Mutating a nanobody against a PemK-like protein

Target, a PemK-like protein from Eubacteriales (possibly one domain of it): MITEGEIWLVNFPFEENPNQFLPRPVIVLNVDLPQILSTKVTKHDPRATDRYDTPIQYWKEANLKYPSTARVSKTVPLKLSNFIHFIGRANFNDLLKIQEMYTEFFFKHM

Starting nanobody (VHH): DVQLVESGGGLVQAGGSLGLSCAASGTDFSKKVVGWYRQAPGKQREMVATSSTDGRLTYADSAKGRFTISRDNAKNTVYLQMNSLKPEDTAVYYCNYASPEAYDDDDQYWGQGTQVTVSS

Here is the predicted structure of the unmutated complex.
């Protein structure tokens, strides 16, 4: 069962063509089946041009290999068939911050 | 030093079958998430099927019920059995493997691909 705060390798939609999928890590923000709201995770630093990029402070305990960033602006609904492999679980404080940034992002862009 | 070699592609009529294989060297395949992807002319690469280290299998909707991924960790080889082939399945098929915590293309390895052509 997939739950909030889990980090998974998934088949993630290609940014220019949402019918194209490649493997990328995500963090699960919310589960409302059949939709699993998920944010892209990257090993790159937060970008100065995107205020919603949110560092993952406790990346080691989440079983991530590198200091990582949640790219909140790259949050998409996925379905269970997109989920490939469990990686770990985000620290609660990181998850809470990412969820807060997503809520702000969502309301600004509605 | 890591190499992935696909084979088994070819020309087949609609309704037919093909078996693809991908042999890996320079790595321990049993600790990798492995998969098959395809790219049709003028399209982006898409997932077909994956096999995780914990035994989880994932299929694209277009492949379910027709394609079967399997692996033989002792031979460092992943397979894709394709049945009931359609012209829409025409593509270059790539095997891929990644560490379970892969982030970007730098954490993944791709084969050179094998052409599958399905005629009507």
């Amino acid at each position: 069962m997939i739950t909030e705060g889990e980090i998974w390798l998934v088949n993630f939609p290609f940014e220019e063509n949402p019918n194209q999928f490649l493997p990328r890590p995500v963090i699960v923000l919310n589960v409302d089946l059949p939709q699993i709201l998920s944010t892209k995770v990257t090993k790159h630093d937060p970008r100065a041009t995107d205020r919603y990029d949110t560092p993952i402070q406790y990346w080691k305990e989440a079983n991530l290999k590198y200091p990582s960033t949640a790219r909140v602006s790259k949050t998409v609904p996925l379905k269970l068939s997109n989920f490939i492999h469990f990686i770990g679980r985000a620290n609660f404080n990181d998850l809470l911050k990412i969820q807060e940034m997503y809520t702000e992002f969502f309301f600004k862009h509605m | 030093d890591v190499q992935l070699v696909e084979s088994g592609g070819g020309l087949v009529q609609a309704g037919g079958s093909l078996g693809l294989s991908c042999a890996a060297s320079g790595t321990d395949f049993s600790k990798k998430v492995v998969g098959w992807y395809r790219q049709a002319p003028g399209k982006q690469r898409e997932m077909v099927a994956t096999s995780s280290t914990d035994g989880r299998l994932t299929y694209a909707d277009s492949a379910k019920g027709r394609f079967t991924i399997s692996r033989d960790n002792a031979k460092n080889t992943v397979y894709l059995q394709m049945n009931s082939l359609k012209p829409e399945d025409t593509a270059v098929y790539y095997c891929n493997y990644a560490s379970p915590e892969a982030y970007d293309d730098d954490d993944q390895y791709w084969g050179q691909g094998t052409q599958v052509t399905v005629s009507s």

At the outset, CDR2 lay against the target's I84 and H85, while CDR3 reached P25, K43 and K65 and paired acidic side chains with R24 and K43. The framework added contacts around target N11, L22 and K79. Numbering is sequential along each chain rather than by an antibody scheme. All structures and changes in binding here were computed, not measured. Mutations are always in the nanobody, and each variant was made from and compared with the baseline, the best design up to that point.

1. D54Y, E101Q and Y103F together improved predicted binding. Where D54 had only grazed target H85, tyrosine rested against it and hydrogen-bonded to the F86 backbone. E101 had touched only target K65, whereas glutamine, whose amide can donate hydrogen bonds, bound the backbones of N63 and K65 and reached L64 and I87. F103 lost the tyrosine's hydrogen bonds but stayed among target P25, T42, K43 and Y66, adding V41 and a backbone bond to R24. All three were carried forward.

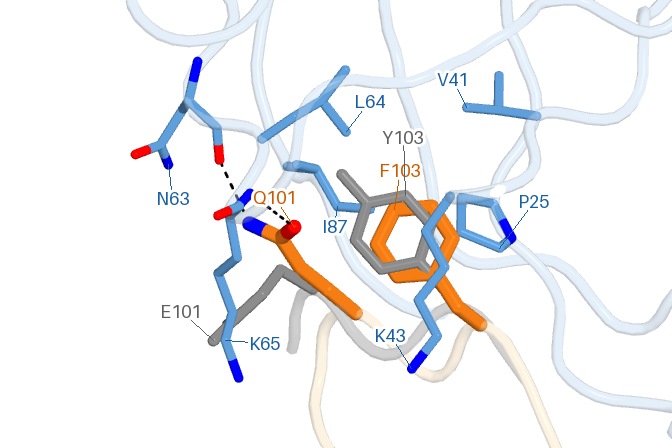
Y103F and E101Q near target P25, V41, K43, K65 and I87, with old side chains gray, new ones orange and target residues blue. These views use one predicted model apiece and draw its polar contacts as dashes; the text counts only contacts that most of the models share.

2. Y54F with D105S was predicted to be very damaging. The complex could not be modelled reliably. Phenylalanine lacks the hydroxyl that probably bonded to the target's F86 backbone, a plausible cause given that D105 hardly touched target R24 in this baseline.

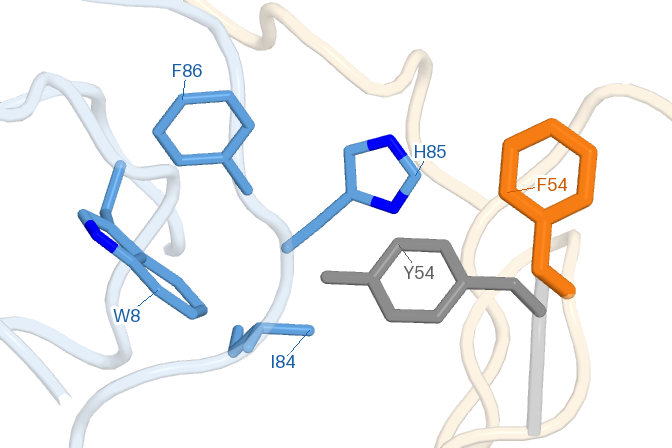
Y54F beside target W8, I84, H85 and F86.

3. With T50W and S99K, predicted binding was improved. Threonine had contacted only target I84, while the broad indole spanned both I84 and P23, presumably burying more nonpolar surface. Position 99 remained marginal, brushing target L9. This became the baseline.

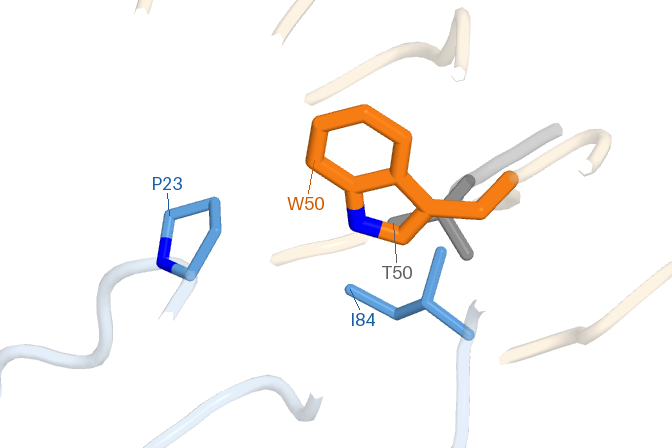
T50W with target P23 and I84.

4. Y54H, F103L and D104E greatly reduced predicted binding. No dependable pose emerged. The mutations disturbed the tyrosine at target H85 and F86, the ring at P25 and Y66, and a salt bridge to K43 all at once, so blame could not be assigned.

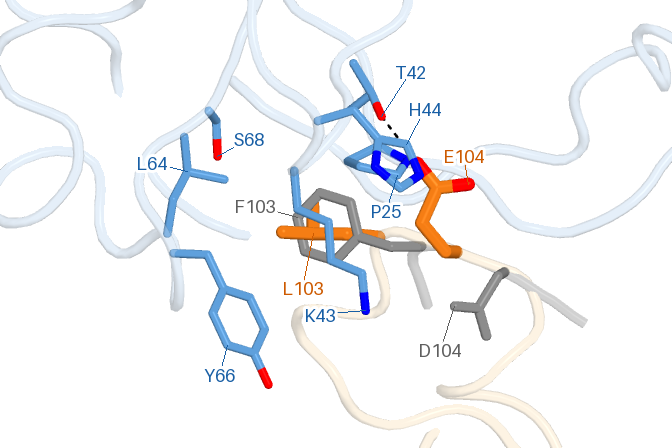
F103L and D104E near target P25, T42, K43 and Y66.

5. T58A, P100T and D105G were predicted to be tolerated, leaving the baseline in place. Threonine touched target H85 as proline had. Alanine gave up T58's hold on target S81 and the F83 backbone, and glycine gave up the salt bridge D105 now made with R24, suggesting that neither interaction was essential.

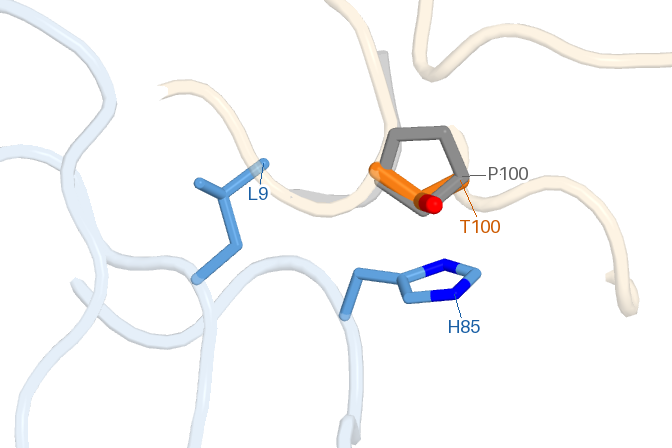
P100T next to target L9 and H85.

6. The combination of K32L, N96S, P100V and D104S was predicted to be advantageous. Positions 32 and 96 had no lasting target contact before or after, valine took over proline's contact with target H85, and serine forfeited the K43 salt bridge. These changes hardly explained the gain, though new hydrogen bonds appeared elsewhere, from nanobody Y37, Q44 and T53 to the target's F21 backbone, N17 and H85, respectively. All four mutations joined the baseline.

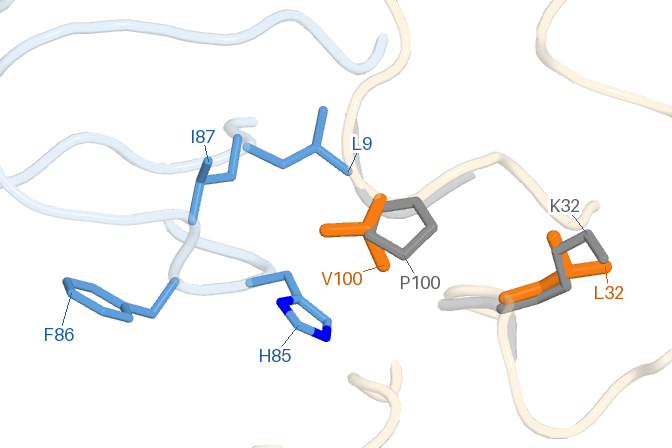
P100V and K32L, shown with target L9, H85, F86 and I87.

7. Predicted binding fell sharply with W50T and Q101I. The model found no convincing placement. Threonine probably could not span target P23 and I84, and isoleucine has no amide to offer the N63 and K65 backbones; either loss might have mattered.

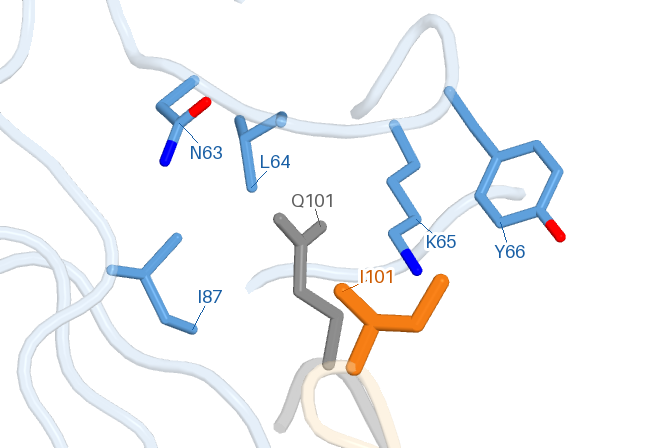
Q101I, laid onto the earlier design's pose, near target N63, L64, K65 and I87.

8. S52T plus R56K was predicted to be highly damaging. Position 52 still touched target H85, but lysine kept neither arginine's contact with W8 nor its hydrogen bond to the F83 backbone. The flat guanidinium therefore seemed to offer more than charge. Nanobody Y37 and Q44 also lost their bonds to target F21 and N17.

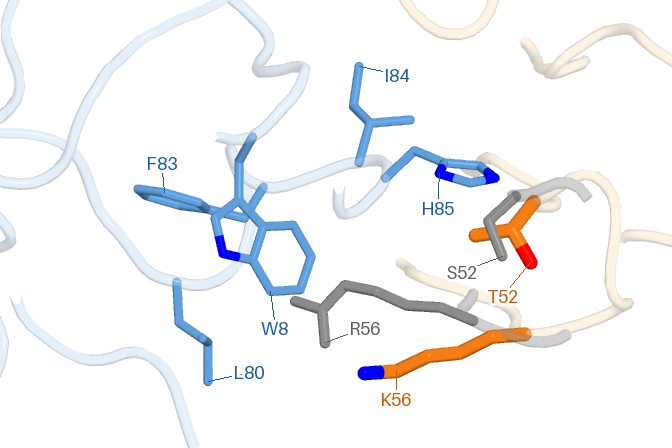
R56K and S52T near target W8, F83, I84 and H85.

9. For F103E and D105E, predicted binding was much reduced. E103 hydrogen-bonded to the target's K43 backbone but lost V41, Y66 and the backbone bond to R24, consistent with a carboxylate suiting this partly nonpolar pocket poorly. E105 did not preserve the R24 salt bridge.

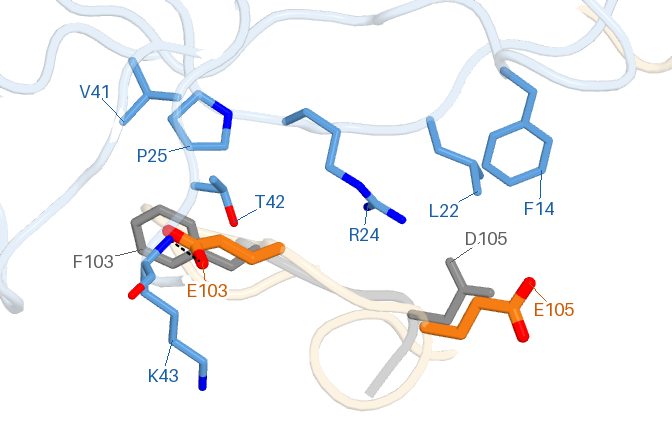
F103E and D105E among target R24, P25, V41, T42 and K43.

10. T58P and F103L brought a large reduction in predicted binding. Proline still touched target S81 but lost the hydrogen bond to F83, and may have strained the nanobody's backbone. Leucine retained most of the ring's neighbors but lost target V41 and the backbone bond to R24, so hydrophobicity alone may not have been enough.

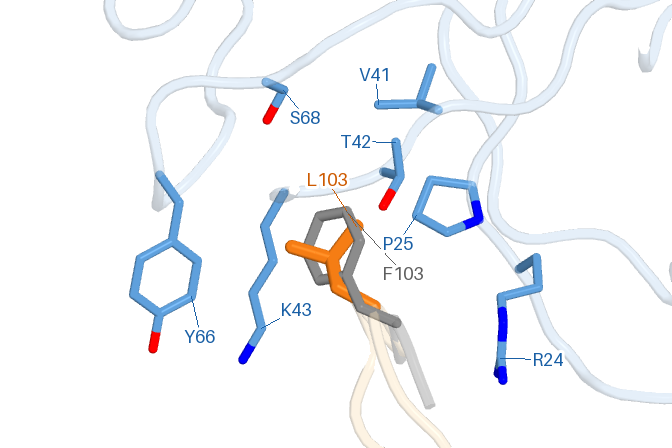
F103L among target R24, P25, V41, K43 and Y66.

11. T58N with Q101I was predicted to do severe damage. The binding mode was left uncertain. Since T58A had been tolerated in variant 5, losing glutamine's bonds to the target's N63 and K65 backbones seemed the likelier cause, although asparagine could have added trouble of its own.

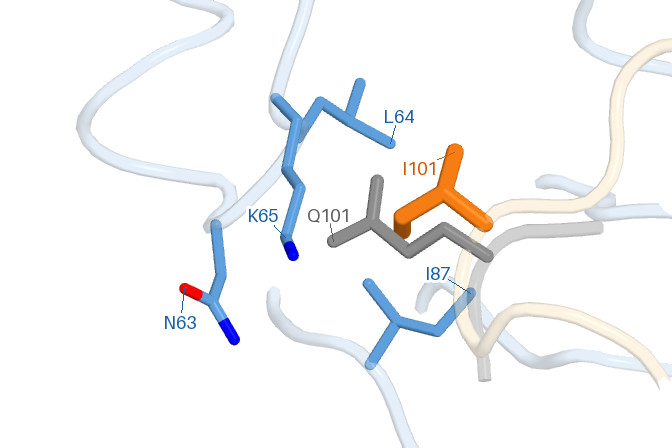
Q101I beside target N63, L64, K65 and I87.

12. L32Y, W50T and Q101S left predicted binding far weaker. There was no trustworthy complex to inspect. L32 had made no steady target contact, but the other mutations removed the indole over target P23 and I84 and left a serine probably too short to bridge N63 and K65.

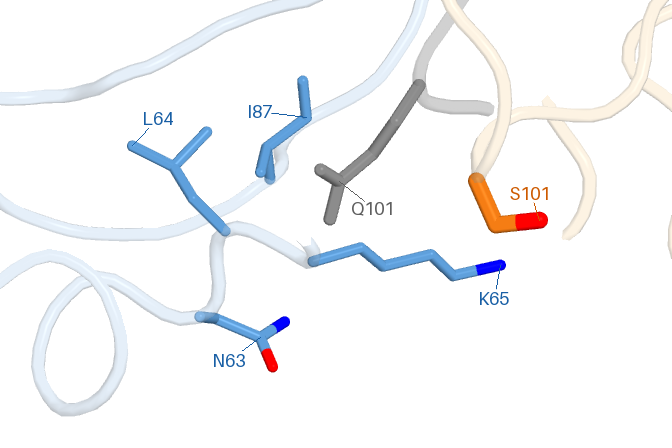
Q101S, superimposed on the earlier design's pose, with target N63, L64, K65 and I87.

13. K99L, V100G, F103I and D105F were predicted to be strongly damaging. Position 99 lost its faint touch on target L9, and glycine only skimmed H85 and I87. Isoleucine kept just K43 and Y66 of the ring's target partners, while F105 dropped the R24 salt bridge without finding a firm replacement. Despite its added hydrophobic residues, CDR3 appeared to fit less well.

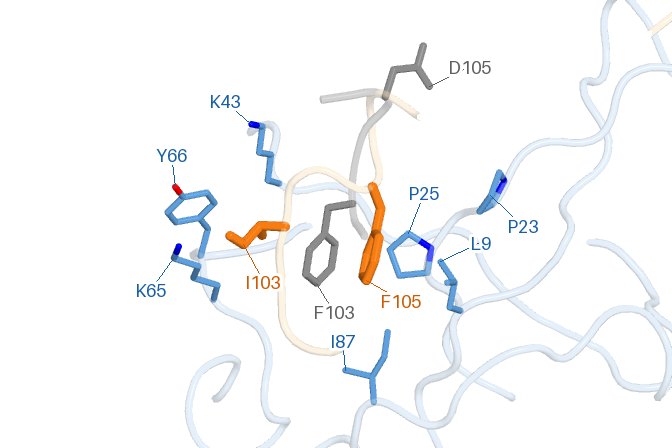
F103I and D105F near target P23, P25, K43 and Y66, with the old binder laid onto the new pose.

14. Under V33L and F103L, predicted binding dropped steeply. No pose was credible. Valine had nestled against target L9, I84 and H85, where a longer side chain might have been crowded, and the ring facing P25 and V41 was gone as well.

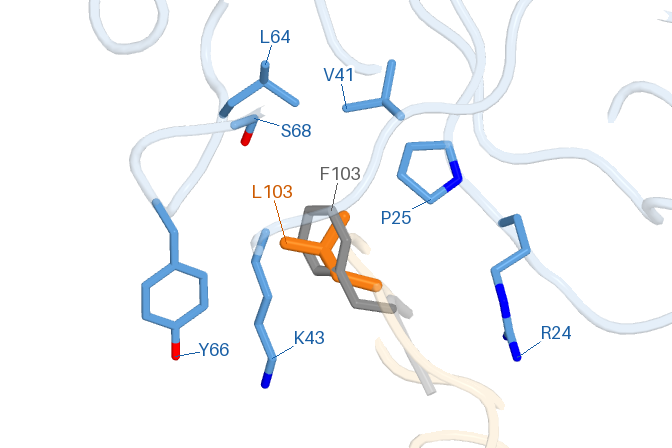
F103L with target P25, V41, K43 and Y66.

15. V33I, K99M, D105Q and Q108I reduced predicted binding by a wide margin. Isoleucine 33 lost target L9, M99 stayed peripheral, and Q105 lost the R24 salt bridge. I108 added target L22 to its P23 contact, but nanobody Y37 and Q44 lost their bonds to target F21 and N17. No single cause stood out.

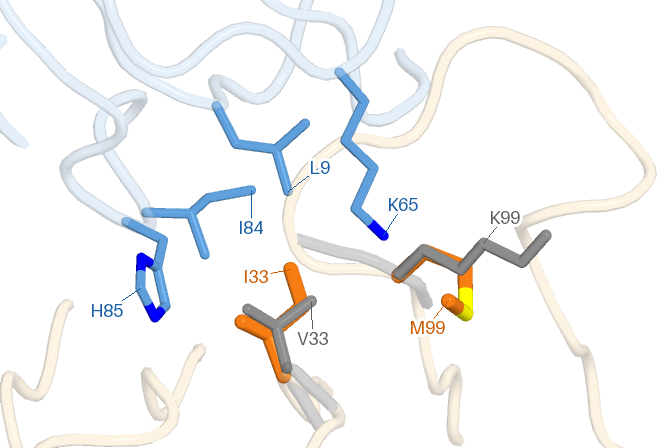
V33I and K99M near target L9, K65, I84 and H85.

16. T53A with R56L was predicted to be damaging. Alanine kept the backbone hydrogen bond to target H85 but lost threonine's side-chain interactions with it. Leucine still lay against target W8 but could not bond to the F83 backbone. Retaining W8 may be why the loss was milder than in variant 8, though the accompanying mutations differed.

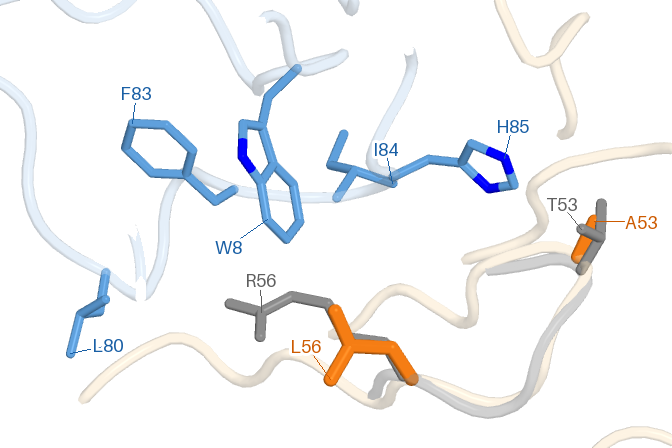
R56L and T53A alongside target W8, F83, I84 and H85.

17. With W50L, F103K and S104T, predicted binding was heavily reduced. The nanobody could not be placed with confidence. S104 had scarcely reached target R24, so the likelier causes were the smaller side chain over P23 and I84 and a positive charge introduced near K43.

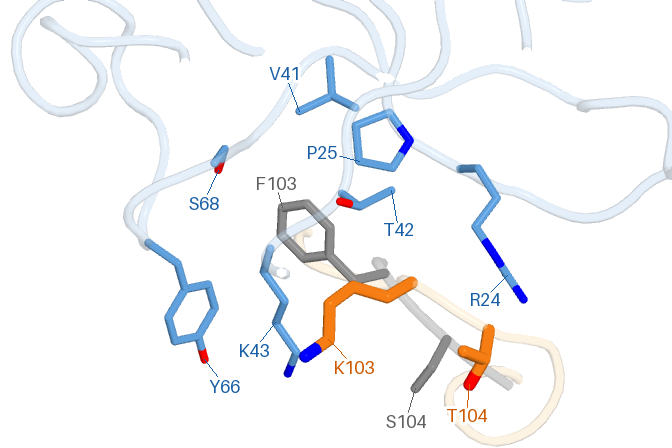
F103K and S104T, overlaid on the earlier design's pose, near target R24, P25, V41 and K43.

The best design overall was variant 6, with a confidently modelled interface and predicted binding greatly improved over the start. It carried K32L, T50W, D54Y, N96S, S99K, P100V, E101Q, Y103F and D104S.

Final sequence: DVQLVESGGGLVQAGGSLGLSCAASGTDFSKLVVGWYRQAPGKQREMVAWSSTYGRLTYADSAKGRFTISRDNAKNTVYLQMNSLKPEDTAVYYCSYAKVQAFSDDDQYWGQGTQVTVSS

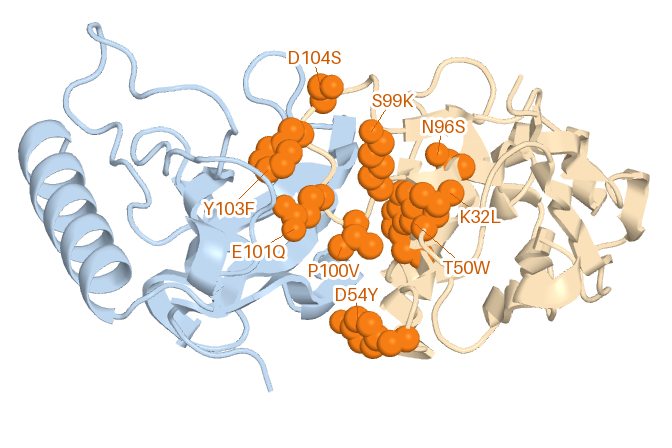
The final complex, with the target pale blue, the nanobody pale orange and side chains that differ from the start as orange spheres.

Because mutations always came in groups, preferences at single positions remain inferences. The predictions favored aromatic residues at three nanobody positions: W50 across target P23 and I84, Y54 against H85 and F86, and F103 among P25, V41, K43 and Y66. They also favored side chains able to hydrogen-bond to exposed target backbone, namely Y54 at F86, R56 at F83 and Q101 at N63 and K65, along with compact V33 and T53 beside target H85.

There was more latitude at nanobody 58 (threonine or alanine) and 100 (proline, threonine or valine), and the salt bridges from 104 and 105 each looked dispensable. The predictions argued against shrinking W50, enlarging V33, replacing Y54, R56 or Q101, and putting an aliphatic or charged residue at 103.